The target is a DUF6884 domain-containing protein from Herbaspirillum huttiense: MKVALIACCGAKLSGPAPAHQLYQSALFKKSRQYAETFCDEFAILSAKHGLVLADQLIDPYDVTLTEMTAAGRREWAGLVMAQLMDRWPLYREPVHFVFLAGANYRDNLMRMLFAAKETISTASVPVEVSVPMQGMAIGHQLQWLGQQIKLCPSPRSLLA

The starting binder is an antibody Fv: VH: EVQLVESGGGLVQPGGSLRLSCATSGFTFSDYNMSWVRQPPGKALEWLGFIEDNFGILTTEYSASVKGRFSISRDNSQSILYLQMNTLRAEDSATYYCARSKNDEYDFDYWGQGTSVTVSS VL: DIVMTQSPSSLAVSAGEKVTMSCKSSQSLYDEEEDYDLLAWYQQKPGQSPKLLIYWASKRASGVPDRFTGSGSGTDFTLTINGVQAEDLAVYYCKQSYGPPTFGGGTKLELK

In silico complex, binder last:
């Protein structure tokens, strides 16, 4: 199973919406389209709400991890890691997490995922992690996403 | 003290190959996005590409001018960055710098002193 | 690619004078996710490698004197040197990092 984890800080709707509709930035829209094209499932990494499933109704917010302390980001990641393990238990079936998220959202989670992978390695259930836009700034990410989507123009809906 | 030292430059014929090295010290090399940047004599700087290693996941990207001809690699155990240059052309003649990015926004806070590459027949 | 245009190509001033130089991009460099502009300034003294002066359009890099000030947003940016000193003889490059990085052609600063 391939799961995209999307984090974006940009514009949001002014009222409650399903998470897949709340975020209005170009980066979110292209990241969602990438996930719908190349992944089996996606979820959102929310600074306020933690791990948010695509159909989950949430309120708009202005909190970002980029304004948190390193300790605050680690605490957030611990809560999200528990939510990830509840939704996709690593010891039950193979999971490939695709991070479409900046370093402040992904680094502590990746550290925890790799530590968990080392602990369960004898259980023989593989956990894979990729960060396809690692090291790219926003314009490069938008360009890269557009190019990937163009190579496979028939996205499937992951919301049905 | 952060140091970056390029080596491996020299004279090479068109169509030839050359491998540049960048020895680094004074920082945790594996934590940083590293780039190659070149400067033809008397001309502006040109970014060539980067390599980032995050938890063993390597990502590289290249400028359009060198994509398919140049390859960036790193040895985290030795703290060395490499640039493999193939199918060299006269327009590749330049001083080549390695650079450390302070962030994912290509803000290059430390540079080597450069190594010269001359491509001529 | 995002084209960076610097002006003037060169200028000469007396020590202690205020200097401004311009950098214009072919498209906006504003990062709406981080709320800053992805524009940096580098100084390259004769025979030396570049040195980072300014990033995020206006943030001074560590160890850079207060006389260096970056300003502007979107597509139009300015580097200002308040009270030019002899050691400021260099070529100044702007660089965008909104997309794959590209540099301007440089502004050469000379003292009279």
């Amino acid at each position: 199973m391939k799961v995209a984890l999307i984090a974006c800080c940009g514009a949001k709707l002014s009222g409650p919406a399903p998470a897949h509709q709340l975020y209005q930035s170009a980066l979110f829209k292209k990241s969602r389209q990438y996930a719908e094209t190349f992944c089996d499932e996606f979820a959102i990494l929310s600074a306020k709400h933690g791990l948010v499933l695509a159909d989950q109704l949430i309120d708009p917010y202005d909190v970002t991890l980029t304004e948190m302390t390193a300790a605050g980001r680690r605490e957030w990641a611990g809560l999200v890691m528990a939510q990830l393990m509840d939704r996709w238990p690593l010891y039950r079936e193979p999971v490939h997490f695709v991070f479409l998220a900046g370093a402040n959202y992904r680094d502590n989670l990746m550290r925890m995922l790799f530590a968990a992978k080392e602990t369960i390695s004898t259980a023989s259930v593989p956990v894979e992690v990729s960060v396809p836009m690692q090291g790219m700034a926003i314009g490069h990410q938008l360009q890269w996403l557009g190019q990937q989507i163009k190579l496979c123009p028939s996205p499937r809906s992951l919301l049905a | 003290e952060v140091q970056l030292v390029e080596s491996g430059g020299g004279l090479v014929q068109p169509g030839g190959s050359l491998r540049l090295s960048c020895a680094t010290s004074g920082f945790t090399f594996s934590d940083y996005n590293m780039s190659w940047v070149r400067q033809p004599p008397g001309k502006a700087l040109e970014w060539l590409g980067f390599i980032e290693d995050n938890f063993g996941i390597l990502t590289t990207e290249y400028s359009a001018s060198v994509k398919g001809r140049f390859s960036i690699s790193r040895d985290n155990s030795q703290s060395i960055l490499y640039l493999q240059m193939n199918t060299l052309r006269a327009e590749d003649s330049a001083t080549y710098y390695c650079a450390r990015s302070k962030n994912d926004e290509y803000d290059f806070d430390y540079w080597g002193q450069g190594t010269s590459v001359t491509v001529s027949s | 690619d995002i084209v960076m245009t610097q002006s003037p190509s060169s200028l000469a001033v007396s020590a202690g004078e205020k200097v401004t130089m311009s950098c214009k991009s072919s498209q906006s460099l504003y990062d709406e996710e981080e709320d800053y502009d992805l524009l940096a300034w580098y100084q390259q003294k004769p025979g030396q490698s570049p040195k980072l002066l300014i990033y995020w359009a206006s943030k001074r890099a560590s160890g850079v004197p207060d006389r260096f000030t970056g300003s502007g947003s979107g597509t139009d940016f300015t580097l200002t040197i308040n009270g030019v000193q002899a050691e400021d003889l260099a070529v100044y490059y702007c660089k965008q990092s909104y997309g794959p990085p590209t540099f301007g052609g440089g502004t050469k600063l000379e003292l009279k």

Numbering is sequential along each chain. Binder residues are marked VH or VL, and unmarked residues belong to the target. All structures and effects on binding are a prediction model's estimates, presumably reasonable but not measured.

The site centers on the target's Q134–A137 loop. On one side, a helix presents charged R106 and D107, followed by a patch of M110, R111 and F114, largely to CDR-H2. On the other, CDR-L3 meets I138, G139 and H140, while CDR-L1 reaches the C8–G10 loop.

## Mutant 1: VL G99A

After VL G99A, the binder is predicted to bind more loosely than the starting design, our first reference. This CDR-L3 glycine only grazes G139 and H140, yet with alanine the Fv cannot be placed reliably. The loop may need glycine's small size or backbone freedom.

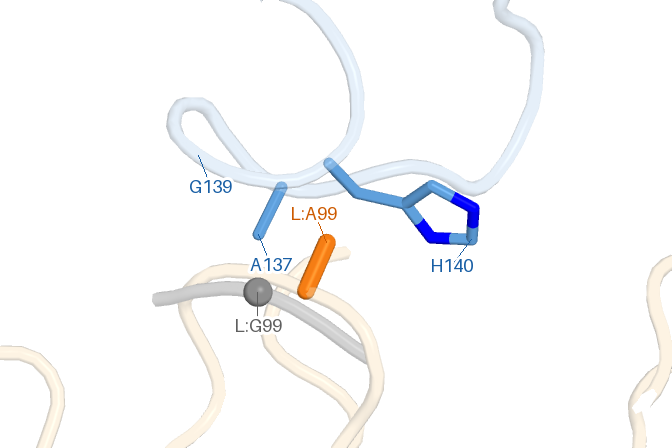
VL G99A overlaid on the reference pose, with the old residue gray, the new orange, and target A137, G139 and H140 blue. Only one of the repeated predictions is pictured each time, with dashes for its possible hydrogen bonds; the text goes by what most predictions agree on, which may be fewer bonds.

## Mutant 2: VL G99I

For VL G99I, predicted binding to the target is lower. Glycine's light contact with G139 and H140 gives way to an uncertain pose. Branched isoleucine plausibly meets the same constraint as alanine.

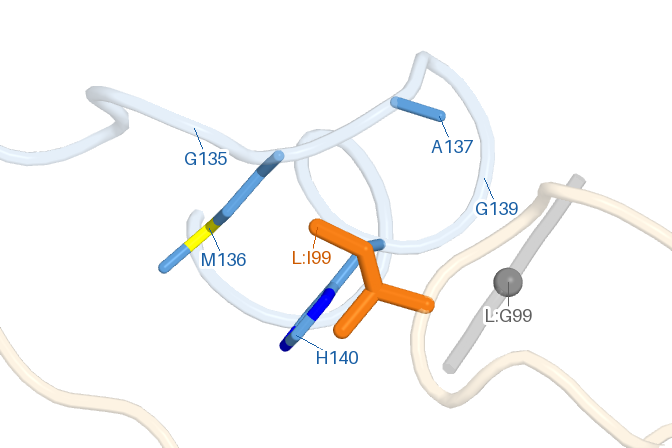
VL G99I overlaid on the reference pose near M136, G139 and H140.

## Mutant 3: VH N33Y

Incorporating VH N33Y is expected to reduce affinity. The CDR-H1 asparagine just brushes G135, and the tyrosine mutant has no dependable pose. An aromatic ring may be too bulky beside the central loop.

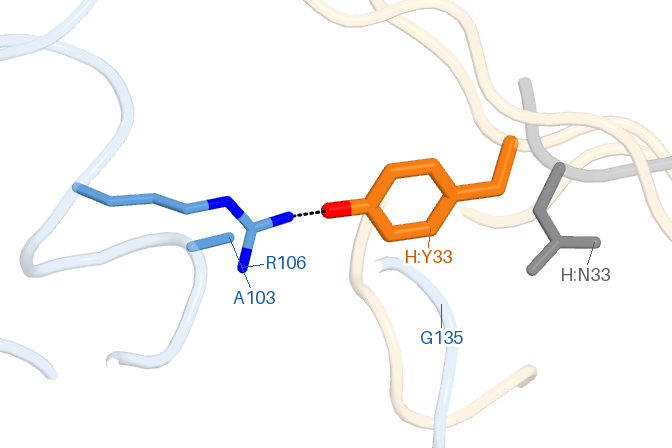
VH N33Y with target A103, R106 and G135.

## Mutant 4: VH T59L

After VH T59L, modelled binding is looser. This CDR-H2 threonine rests against Q134 and hydrogen-bonds to it. Leucine has no hydroxyl to make that bond, a plausible cause, although the mutant's own contacts are too uncertain to read.

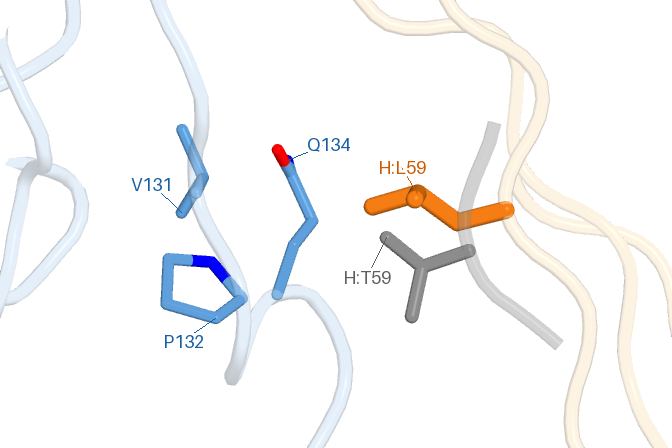
VH T59L beside V131, P132 and Q134.

## Mutant 5: VL E33Q

For VL E33Q, computed binding is lower. The CDR-L1 glutamate nestles among C8, C9, L27 and I138, hydrogen-bonding to S25 and the backbone of C9 and G10. Glutamine is almost the same shape but yields no convincing complex. This suggests that the site prefers a carboxylate, whose charged oxygens are well suited to backbone NH groups.

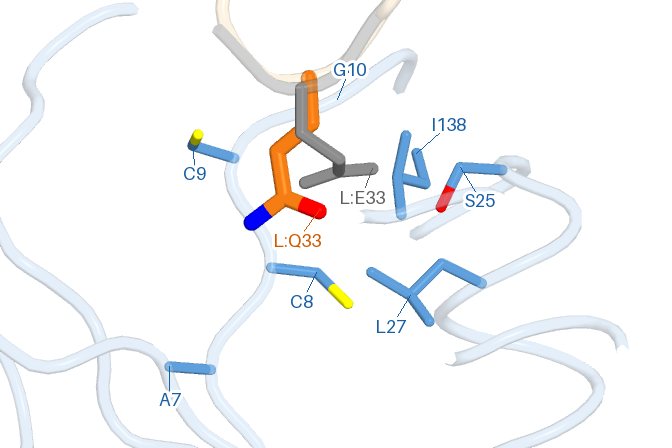
VL E33Q among C8, C9, G10, S25, L27 and I138.

## Mutant 6: VL G99L

Incorporating VL G99L is predicted to reduce affinity, so the starting design remains the reference. Again, replacing the glycine beside G139 and H140 leaves the pose unresolved. Since alanine also loses, the problem seems to be having a side chain at all.

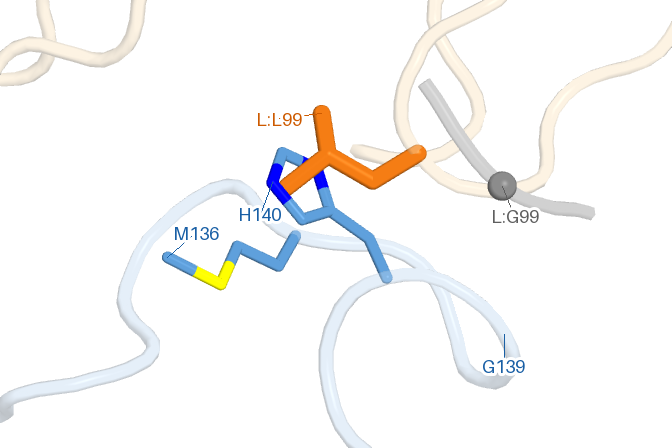
VL G99L overlaid on the reference pose beside M136, G139 and H140.

## Mutant 7: VH N33E

After VH N33E, the binder is predicted to bind more tightly, and this mutant becomes the reference. Asparagine skims G135, while glutamate makes no lasting contact with the target, so the contacts do not explain the gain.

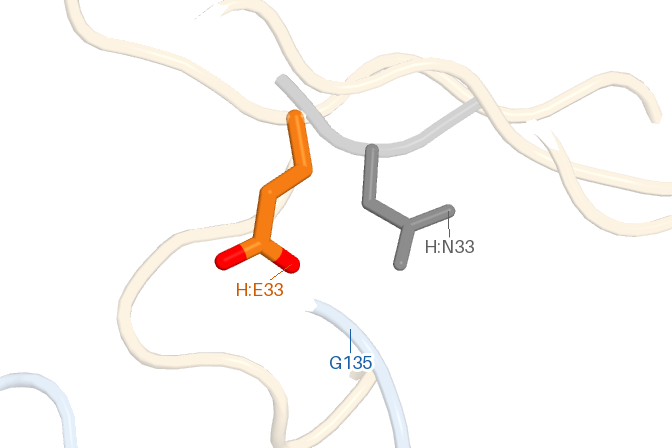
VH N33E with target G135.

## Mutant 8: VH F55Y

For VH F55Y, modelled binding is lower, and the reference stands. The CDR-H2 phenylalanine lies across M110, R111 and F114, whereas tyrosine loses M110. Its hydroxyl may shift the ring in this background. Contacts regained elsewhere, VH E61 with M136 and both VH Y106 and VL P100 with H140, apparently do not compensate.

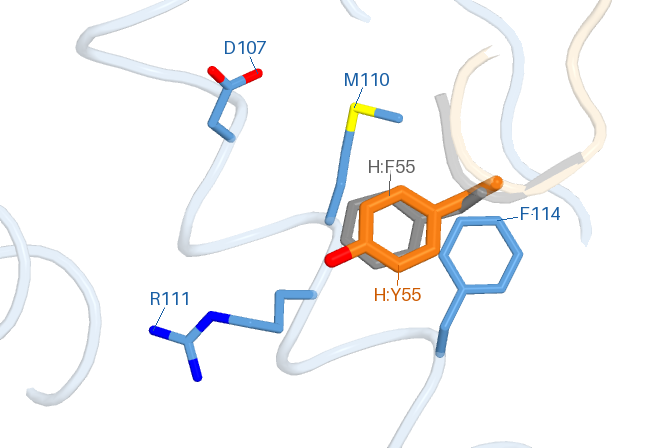
VH F55Y beside D107, M110, R111 and F114.

## Mutant 9: VH E52V

Incorporating VH E52V is expected to boost affinity, and it joins VH N33E in the reference. Valine gives up this CDR-H2 glutamate's salt bridge to R106 but stays against Q134. VH E33 now meets G135, and VH F50 and VH E61 meet M136, while VL E34 loses a hydrogen bond to T66. A compact nonpolar side chain may let the central loop settle closer without the cost of burying a charge.

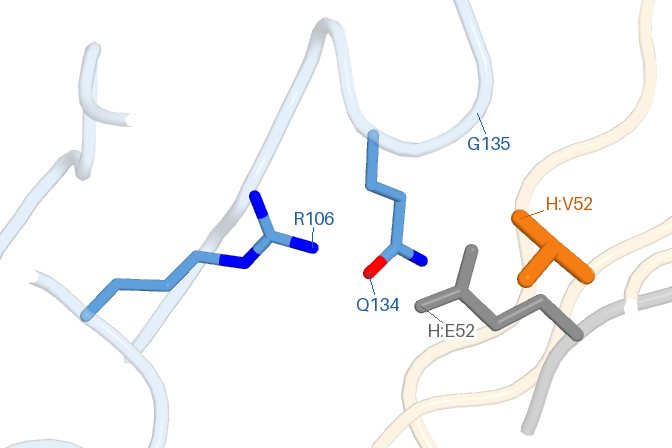
VH E52V with target R106, Q134 and G135.

## Mutant 10: VH F55Y and VH Y106H

After VH F55Y and VH Y106H, computed binding is tighter, and both enter the reference. Here VH F55 covers only M110 and R111, and tyrosine adds F114. In CDR-H3, VH Y106 touches M136 and hydrogen-bonds to H140 and the A137 backbone; histidine bonds to the G135 backbone instead.

VH D104 gains a salt bridge to R106 and hydrogen bonds to the backbone of A103 and G135, while the packing gained in mutant 9 disappears. VH F55Y loses on its own in mutant 8, but that background differs, so neither mutation can take sole credit.

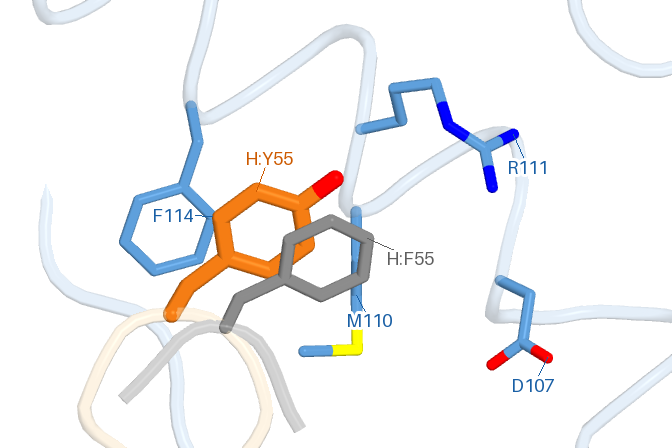
VH F55Y in the double mutant, with D107, M110, R111 and F114.

## Mutant 11: VH N54S

For VH N54S, predicted binding is about steady, and the reference keeps asparagine. Serine drops a hydrogen bond to Q134 and only skims that residue and M110, suggesting that this CDR-H2 bond contributes little.

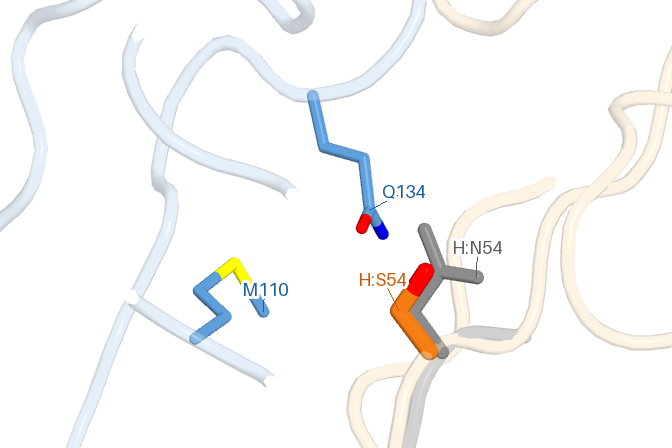
VH N54S near M110 and Q134.

## Mutant 12: VH N54S and VL G99I

Incorporating VH N54S with VL G99I is predicted to reduce affinity sharply, and the pair is dropped. In the reference, VH N54 bonds to Q134 and VL G99 has no persistent target contact; the mutant has no trustworthy pose. The single mutants point to isoleucine as the likelier cause, perhaps through the shape of CDR-L3.

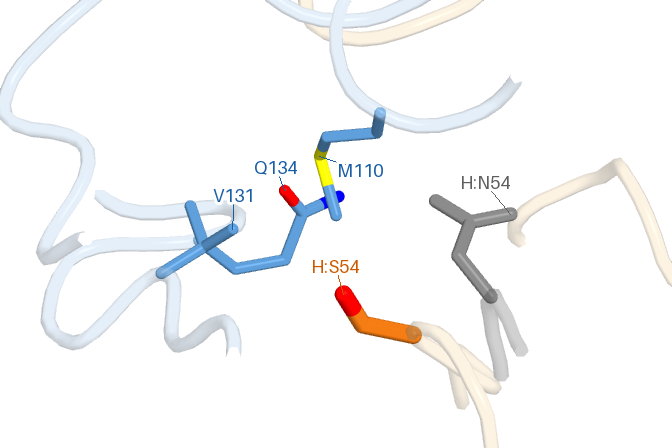
VH N54S in the double mutant, with M110, V131 and Q134.

## Mutant 13: VH N54S, VH L58I and VH N103K

After VH N54S, VH L58I and VH N103K, the binder is expected to bind more tightly, and all three pass into the reference. In CDR-H3, VH N103 hardly reaches A103, R106 and D107, whereas the longer, positive lysine forms a salt bridge with D107. Serine keeps the Q134 hydrogen bond this time, and VH position 58 only grazes Q134 with either residue. The salt bridge is an attractive explanation, but no mutant isolates it.

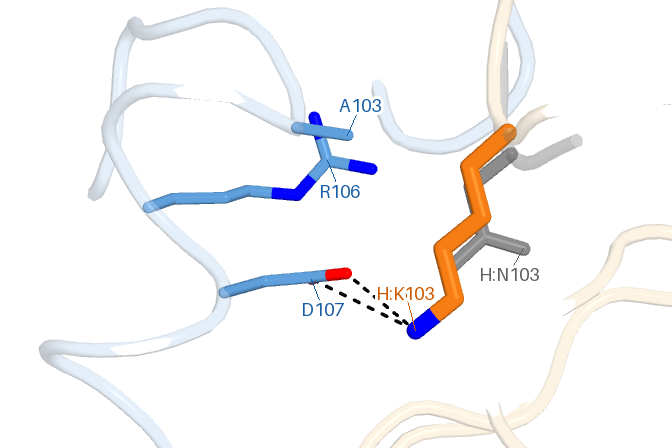
VH N103K with target A103, R106 and D107.

## Mutant 14: VH S54N and VH Y55D

For VH S54N with VH Y55D, computed binding is much lower, and neither is kept. Asparagine rests against M110 and Q134 without serine's hydrogen bond. Aspartate retains F114 but loses tyrosine's contacts with M110 and R111. Since earlier references tolerate VH N54, the likelier problem is replacing a broad ring with a short, charged side chain on a largely nonpolar patch.

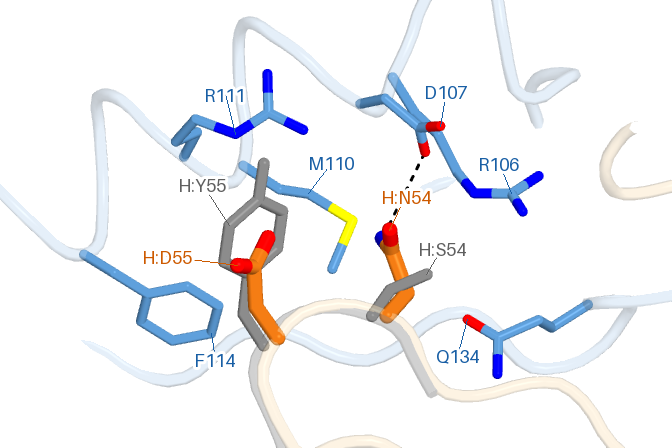
VH Y55D and VH S54N with M110, R111, F114 and Q134.

## Mutant 15: VH Y55F and VH K103N

Incorporating VH Y55F and VH K103N is expected to reduce affinity, leaving the reference unchanged. Phenylalanine covers M110, R111 and F114 as tyrosine does, but asparagine loses the D107 salt bridge, and VH S54 loses its bond to Q134. This fits a useful role for lysine, though the two reversions cannot be separated.

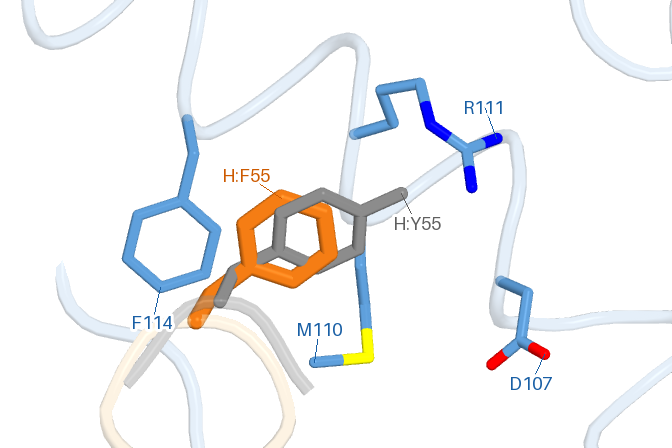
VH Y55F beside D107, M110, R111 and F114.

## The resulting design and what the target favors

Mutant 13 is the best overall, with a confidently modelled interface and far better predicted binding than the start. It carries N33E, E52V, N54S, F55Y, L58I, N103K and Y106H, all in VH.

Its sequence is: VH: EVQLVESGGGLVQPGGSLRLSCATSGFTFSDYEMSWVRQPPGKALEWLGFIVDSYGIITTEYSASVKGRFSISRDNSQSILYLQMNTLRAEDSATYYCARSKKDEHDFDYWGQGTSVTVSS VL: DIVMTQSPSSLAVSAGEKVTMSCKSSQSLYDEEEDYDLLAWYQQKPGQSPKLLIYWASKRASGVPDRFTGSGSGTDFTLTINGVQAEDLAVYYCKQSYGPPTFGGGTKLELK

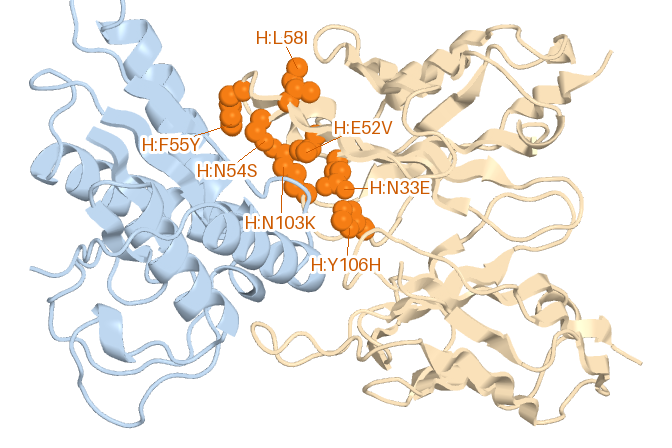
The final complex, with the target pale blue, the binder pale orange and the side chains that differ from the start as orange spheres.

The predictions favor a binder that holds the central loop with both packing and hydrogen bonds. VH F50 and compact VH V52 lie against G135 and Q134, respectively. VH T59, VH S54 and the VH I57 backbone bond to Q134, while VH D104 and VH H106 bond to the G135 backbone. Along the helix, the favored arrangement is an aromatic ring at VH 55 and complementary charges, with VH K103 facing D107 and VH D104 facing R106. Whether tyrosine or phenylalanine is the better ring may depend on its neighbors.

Across the site, the predictions favor the VL E33 carboxylate at C9, G10 and S25, with VL Y98 against I138 and G139 and glycine next to it at VL 99. They disfavor nonpolar side chains in place of that glycine, glutamine at VL 33, leucine at VH 59 and probably aspartate at VH 55. At VH 33 they prefer glutamate and disfavor tyrosine, so even positions with little direct contact deserve care.